Reading a nanobody interface, edit by edit

The target is a carboxypeptidase regulatory-like domain-containing protein from Natrialba.

Target sequence: MATSRQLTVDLADTEAIIGRPLTIRVRDSSCRPVEGATVRTATGSKTARTNADGYCQLTFHSPGFWQLFVTRDSDERHTYRPTTTLVRAITAGAATQRTRRAIACRV

Starting nanobody, numbered sequentially rather than by an antibody scheme: QVQLQESGGGLVQPGGSLRLSCAASGSTYSFYFAGWYRQVPGKERELVATISSDGSALFADSARGRFTISRGNAKNTVYLQMNNLKPEDTAVYYCWSYSESSGWIPTWGQGTQVTVSS

Co-folded model of the target and the binder:
Amino acid sequence: MATSRQLTVDLADTEAIIGRPLTIRVRDSSCRPVEGATVRTATGSKTARTNADGYCQLTFHSPGFWQLFVTRDSDERHTYRPTTTLVRAITAGAATQRTRRAIACRV
Amino acid sequence: QVQLQESGGGLVQPGGSLRLSCAASGSTYSFYFAGWYRQVPGKERELVATISSDGSALFADSARGRFTISRGNAKNTVYLQMNNLKPEDTAVYYCWSYSESSGWIPTWGQGTQVTVSS
Repeated sequence: MATSRQLTVDLADTEAIIGRPLTIRVRDSSCRPVEGATVRTATGSKTARTNADGYCQLTFHSPGFWQLFVTRDSDERHTYRPTTTLVRAITAGAATQRTRRAIACRV
Repeated sequence: QVQLQESGGGLVQPGGSLRLSCAASGSTYSFYFAGWYRQVPGKERELVATISSDGSALFADSARGRFTISRGNAKNTVYLQMNNLKPEDTAVYYCWSYSESSGWIPTWGQGTQVTVSS
């Protein structure tokens, strides 16, 4: 029987700077990296897959709130419960002197 | 396979209200995420509201405090209640859903026009 893994997402900053890549890490609730997870916007206009260490990047080109969906297809060993997060894309001027992280895995 | 149909759009004056409905059809309906996006011609679709399978909701800043999202009793319908509508809310509103049975590809409705005009 495949066991269930809850996806989590870590963001170095929940405010993405327009034109600069946002680093995203996908792990499970046991803080293990998840390779091959898809991170995408609702329309799929921005999409990326995580590498072996659970990392990927997305770049935004207009301001606003973007919802990211994190999914991973089931395999023989695991099913994966999805997660979602919000990112605010802002201009570099609006972002000065602040960093807001979203870290699900803390050990 | 899930198919989504929106209803409830129309013409309304500023300050008015509309309730959009999204009905799912198909053999088995279950979603992890569902919700509403909107699109003004020439722009990307933008988030309005999302509801998760556990009932929690997320809203774009433009919708917060004016819109609510809810799930129908049979869990095959999602509603967007829009109050205090403004001309800048004029757009085509799209229902969507995400589920593993759909291969984690979003299912979109055809859209319903909302026009807020004085």

All structures and binding outcomes here are computed predictions, not measurements.

Is the candidate p.Tyr32Ile + p.Phe33Leu + p.Leu58Tyr + p.Glu100Lys a poorer binder than the starting baseline?

Result: Yes, it is predicted to be far poorer, with no reliable placement on the target. In the baseline, CDR1 residues Tyr32 and Phe33 cover target Pro82, and Phe33 also reaches target Phe69, Thr83 and Thr84. In CDR2, Leu58 meets target Leu86, while CDR3's Glu100 hydrogen-bonds to target Ser74. Losing two aromatic rings and reversing a charge could both be costly, but the effects cannot be separated.

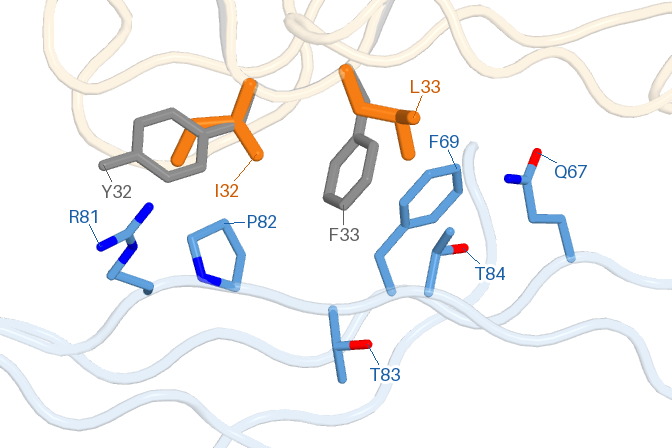
Edits p.Phe33Leu and p.Tyr32Ile, overlaid on the baseline pose near target Phe69 and Pro82, with old side chains gray, new ones orange and target residues blue. In every panel, a dashed line is a polar contact in that particular model; the description keeps to bonds found in a majority of the models.

Would you keep or drop p.Thr50Arg, in CDR2?

Result: Keep it; predicted binding improves greatly, and this becomes the baseline. Threonine both rests against target Gln67 and hydrogen-bonds to it, whereas arginine retains only the bond. The pose shifts: binder Glu44 bonds to target Ser45, Leu58 reaches target Phe65, and Tyr98 reaches target Thr84. Meanwhile, binder Tyr32 leaves target Pro82, and Phe33 leaves target Phe69 and Thr83. The gain may come from this reseating around a longer side chain.

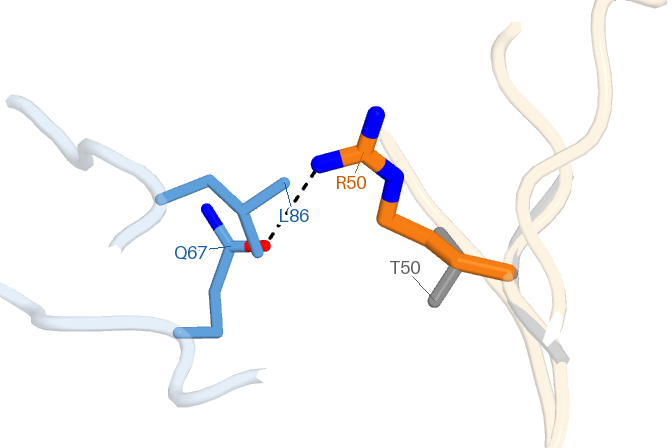
Edit p.Thr50Arg beside target Gln67 and Leu86, with the old binder overlaid on the new pose.

Would p.Tyr98Met, in CDR3, help or hurt the interaction?

Result: It hurts the predicted interaction badly. Tyrosine lies against target Phe69 and Thr84, but methionine holds only Phe69, and binder Leu58 loses target Phe65. In this pose, a broad ring seems to span the target's strands better than a slender chain.

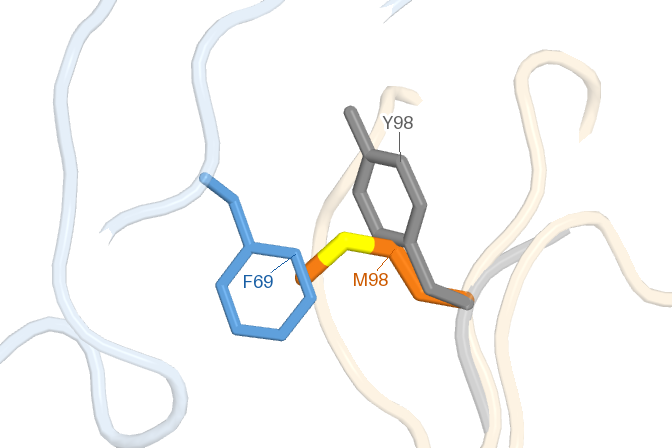
Edit p.Tyr98Met beside target Phe69, with the old binder overlaid on the new pose.

How would p.Tyr98Gln change the binder's engagement with the target?

Result: It sharply weakens predicted engagement, leaving no dependable pose. A polar amide is probably a poor substitute for the ring that covers target Phe69 and Thr84.

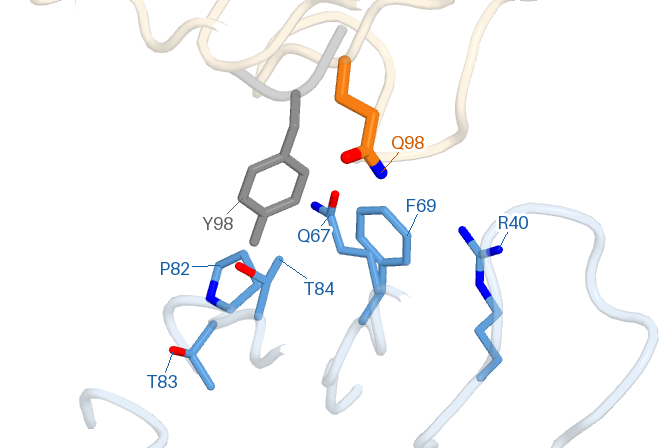
Edit p.Tyr98Gln among target residues including Phe69 and Thr84.

Could you say whether the binder attaches better after p.Gly55Asp?

Result: No, it is predicted to attach about as before, so the baseline keeps glycine. Neither residue at this CDR2 position touches the target consistently, which probably explains why the added charge matters little.

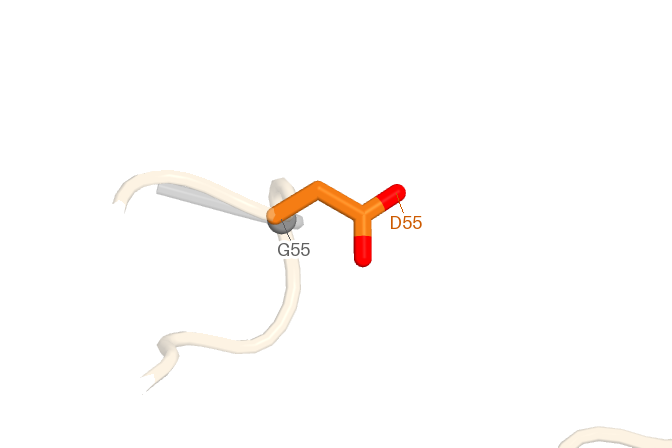
Edit p.Gly55Asp, with no target residue close enough to draw.

How would you summarise the consequence of p.Arg50Asn + p.Leu58Arg + p.Trp104Phe + p.Pro106Trp?

Result: Greatly reduced predicted binding, with an uncertain pose. In the baseline, Arg50 bonds to target Gln67, and Leu58 sits against target Phe65 and Leu86. In CDR3, Trp104 meets target Pro82 and Pro106 meets target Phe69. Putting a charge beside the hydrophobic Phe65 and Leu86 is one plausible cost among several.

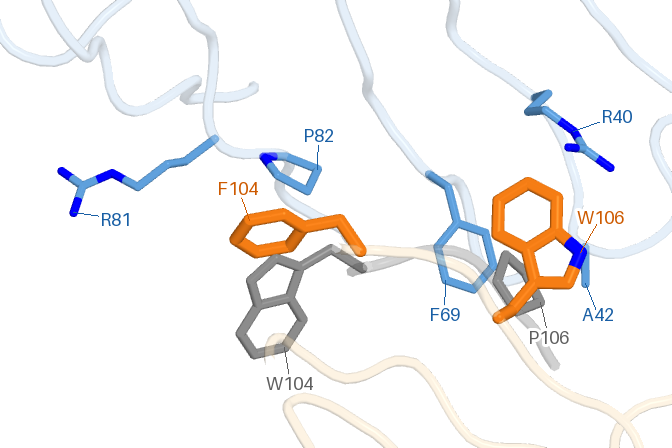
Edits p.Pro106Trp and p.Trp104Phe near target Arg40, Phe69 and Pro82.

Is p.Leu58Arg + p.Phe59Tyr + p.Tyr98Arg + p.Ile105Leu a poorer binder than the baseline?

Result: Yes, far poorer by prediction, and its position on the target is unresolved. Binder Phe59 in CDR2 and Ile105 in CDR3 only graze target Phe65 and Thr71, respectively. The arginines are likelier suspects, since they replace side chains covering the nonpolar target residues Phe65, Leu86 and Phe69, though neither is tested alone.

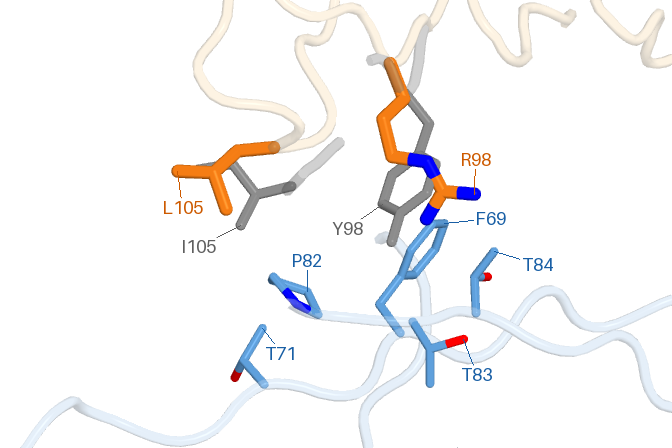
Edits p.Tyr98Arg and p.Ile105Leu, overlaid on the baseline pose near target Phe69, Thr71 and Thr84.

Would you keep or drop p.Tyr98His?

Result: Drop it; predicted binding suffers heavily, and no clear pose emerges. Histidine is aromatic but smaller and more polar than tyrosine, so a ring alone is apparently insufficient against target Phe69 and Thr84.

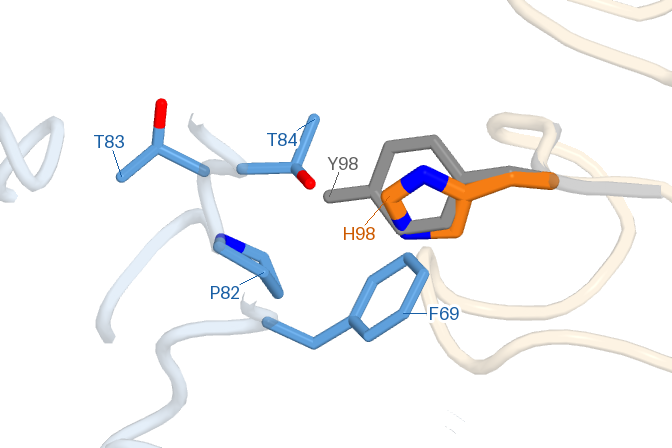
Edit p.Tyr98His, overlaid on the baseline pose near target Phe69 and Thr84.

Would p.Arg50Thr + p.Leu58Met + p.Tyr98Met + p.Ile105Val help or hurt?

Result: Together they help predicted binding, and all four enter the baseline. The restored Thr50 rests against target Gln67 as well as bonding to it. Met58 keeps target Leu86 and trades Phe65 for Gln67 and Thr84. Met98 touches only target Phe69, and Val105 gives up the faint contact with target Thr71.

The pose shifts again, returning binder Tyr32 and Phe33 to target Pro82, and Phe33 to target Phe69. Binder Glu44 leaves target Ser45 and Trp66, and Pro106 leaves target Phe69. Why is Met98 tolerated now? Perhaps flexible Met58 covers the target Thr84 that Tyr98 vacates, but no edit can take individual credit.

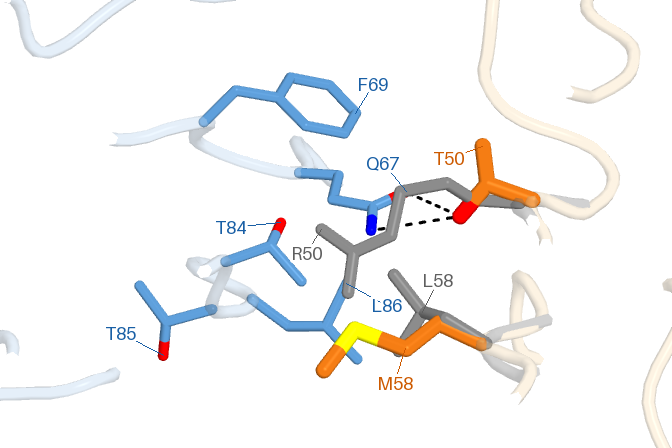
Edits p.Leu58Met and p.Arg50Thr near target Gln67, Thr84 and Leu86, with the old binder overlaid on the new pose.

How would p.Tyr32Phe + p.Thr50Arg + p.Phe59Tyr + p.Gly103Pro change engagement?

Result: Predicted engagement weakens severely, and the binder cannot be placed with confidence. The edits alter baseline contacts with target Pro82 and Gln67, plus glancing ones with target Phe65 and Asp73. Proline may also constrain CDR3 where glycine lets it bend. Arg50 helped earlier, but that benefit does not guarantee a gain among different neighbours.

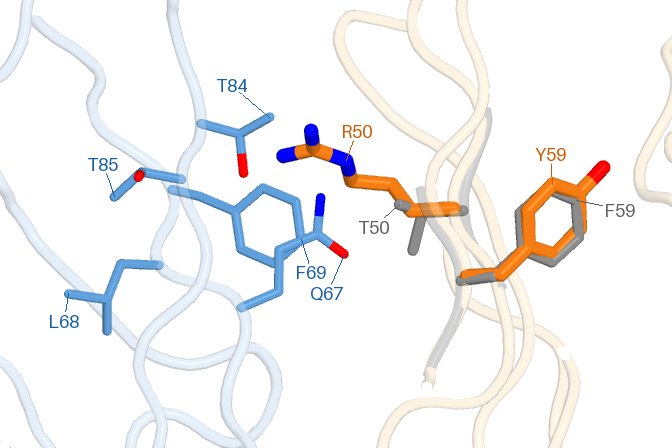
Edits p.Thr50Arg and p.Phe59Tyr, overlaid on the baseline pose near target Gln67 and Phe69.

Could you say whether p.Trp104Thr makes the binder attach better?

Result: No, it is predicted to attach less well. Tryptophan spans target Thr71, Asp73 and Pro82, while little threonine reaches only Thr71. Binder Trp96 and Glu100 lose their hydrogen bonds to the backbone of target Ala42 and Ser74, respectively, and Met58 leaves target Gln67. New contacts, such as binder Met98 with target Thr71, apparently fail to replace the large ring.

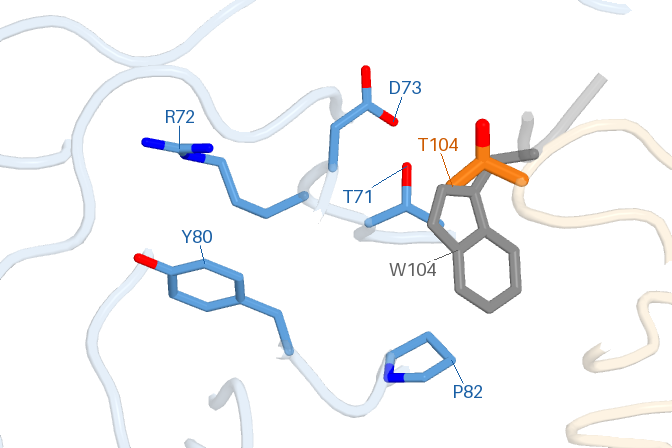
Edit p.Trp104Thr beside target Thr71, Asp73 and Pro82.

How would you summarise the consequence of p.Tyr32Ile?

Result: Much reduced predicted binding. Isoleucine touches target Pro82 just as tyrosine does, so that contact alone does not explain the drop. Elsewhere, binder Phe33 gains target Thr83, but Trp96 loses target Ala42, backbone bond included, and Met58 loses target Gln67. Tyrosine may help seat the whole binder.

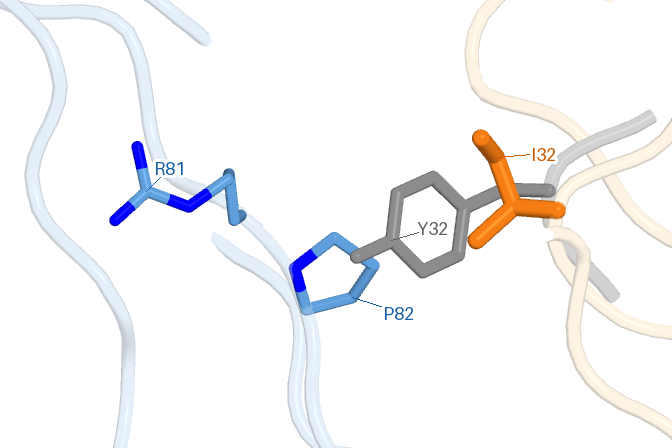
Edit p.Tyr32Ile beside target Arg81 and Pro82.

Is p.Tyr32Leu + p.Phe33Tyr + p.Phe59Met + p.Glu100Asp a poorer binder than the baseline?

Result: Yes, a far poorer one in the prediction. Leu32 still meets target Pro82, and Met59 still skims target Phe65. However, Tyr33 keeps target Thr84 while exchanging Phe69 and Pro82 for Thr83. Asp100, perhaps too short, loses glutamate's bonds to target Ser74. Binder Met58 leaves target Gln67 and Thr84, and Trp96 loses its bond to target Ala42. New bonds from binder Tyr37 and Glu44 to target Gln67 and Ser45 do not appear to compensate.

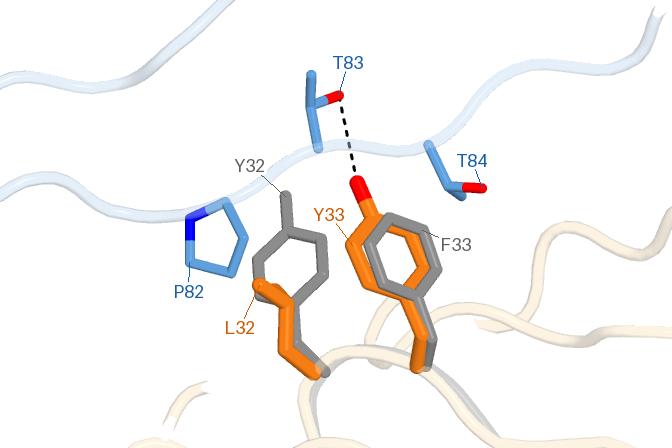
Edits p.Phe33Tyr and p.Tyr32Leu near target Pro82, Thr83 and Thr84, with the old binder overlaid on the new pose.

Would you keep or drop p.Tyr32Phe + p.Phe33Tyr + p.Phe59Asn + p.Trp104Tyr?

Result: Drop it; predicted binding falls steeply. Phe32 retains target Pro82, but Tyr33 again leaves target Phe69 and Pro82, hinting that its hydroxyl fits poorly. Asn59 makes no lasting contact, and Tyr104 holds target Pro82 without reaching Thr71 or Asp73. Binder Met58 and Trp96 suffer the same losses as in the previous candidate. Swaps among aromatic residues need not be mild.

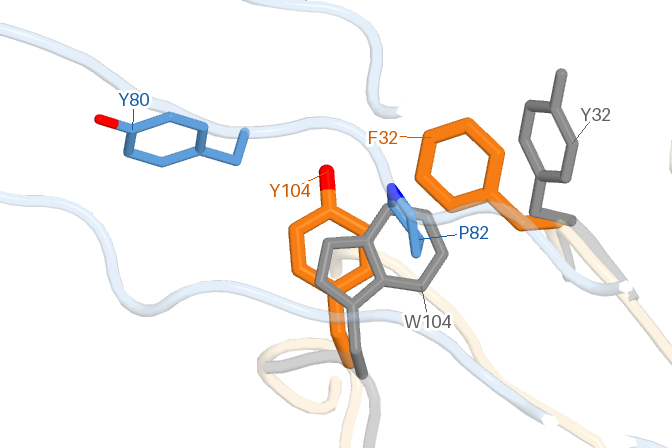
Edits p.Trp104Tyr and p.Tyr32Phe near target Tyr80 and Pro82, with the old binder overlaid on the new pose.

Would p.Tyr32Glu + p.Phe59Asn + p.Gly103Ala + p.Trp104Arg help or hurt?

Result: They hurt predicted binding greatly, leaving no trustworthy pose. Binder Phe59 and Gly103 only brush the target in the baseline, whereas Tyr32 and Trp104 both lie against target Pro82. Flat rings suit proline's nonpolar surface, so replacing both with charged chains is a plausible cause.

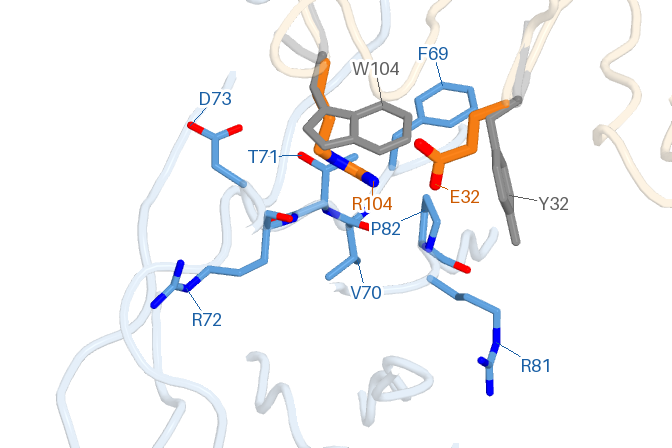
Edits p.Trp104Arg and p.Tyr32Glu, overlaid on the baseline pose near target Thr71, Asp73 and Pro82.

How would p.Phe59Tyr + p.Glu100Met + p.Trp104Tyr + p.Pro106Ser change engagement?

Result: They weaken predicted engagement. Met100 loses the hydrogen bonds to target Ser74, and Tyr104 keeps target Pro82 but swaps Thr71 and Asp73 for Arg81. Ser106 only grazes target Arg40, where proline sits firmly, and position 59 moves its faint contact from target Phe65 to Leu86. Binder Tyr32 and Tyr37 gain bonds to the target's Pro82 backbone and Gln67. These seem insufficient to offset the losses, which also include binder Met98 on target Phe69 and Trp96's bond to target Ala42.

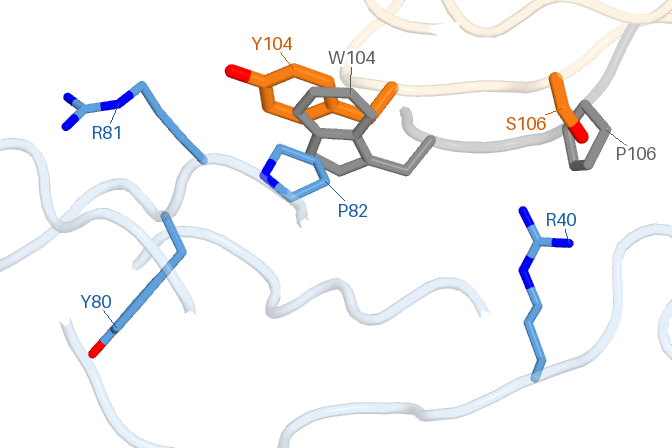
Edits p.Trp104Tyr and p.Pro106Ser near target Arg40, Arg81 and Pro82, with the old binder overlaid on the new pose.

The best design is therefore the last baseline, which differs from the start by p.Leu58Met + p.Tyr98Met + p.Ile105Val. It is predicted to bind far better than the start, with a confidently modelled interface.

Final sequence: QVQLQESGGGLVQPGGSLRLSCAASGSTYSFYFAGWYRQVPGKERELVATISSDGSAMFADSARGRFTISRGNAKNTVYLQMNNLKPEDTAVYYCWSMSESSGWVPTWGQGTQVTVSS

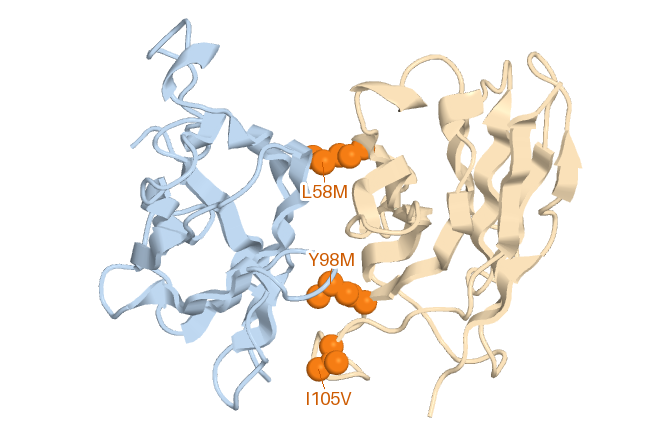
The final complex, with the target pale blue, the binder pale orange and side chains that differ from the start shown as orange spheres.

What does this target want from a binder? The predictions favor mostly nonpolar cover across its strands: binder Phe33, Trp96 and Met98 on target Phe69, framework Leu47 on target Phe65, and Met58 across target Gln67, Thr84 and Leu86. They also favor aromatic residues around target Pro82, specifically binder Tyr32, Phe33 and the large Trp104. Single edits support Tyr32 and Trp104 most directly.

Polar contacts complete the favored interface. Binder Thr50 bonds to target Gln67, Glu100 to target Ser74, and Trp96 to the backbone of target Ala42, while framework Asp61 forms a salt bridge with target Arg88. Binder Tyr37 and Trp108 add cover at target Ala42, and Pro106 at target Arg40.

The predictions argue against shrinking binder positions 32 or 104 and against glutamine or histidine at 98. Less certainly, because these edits come in groups, they discourage charges on the nonpolar contacts, tyrosine at 33 and replacing Glu100. Positions 50, 58 and 98 are best chosen together, since the predictions favor Tyr98 alongside Arg50 and Leu58, yet accept Met98 alongside Thr50, Met58 and Val105.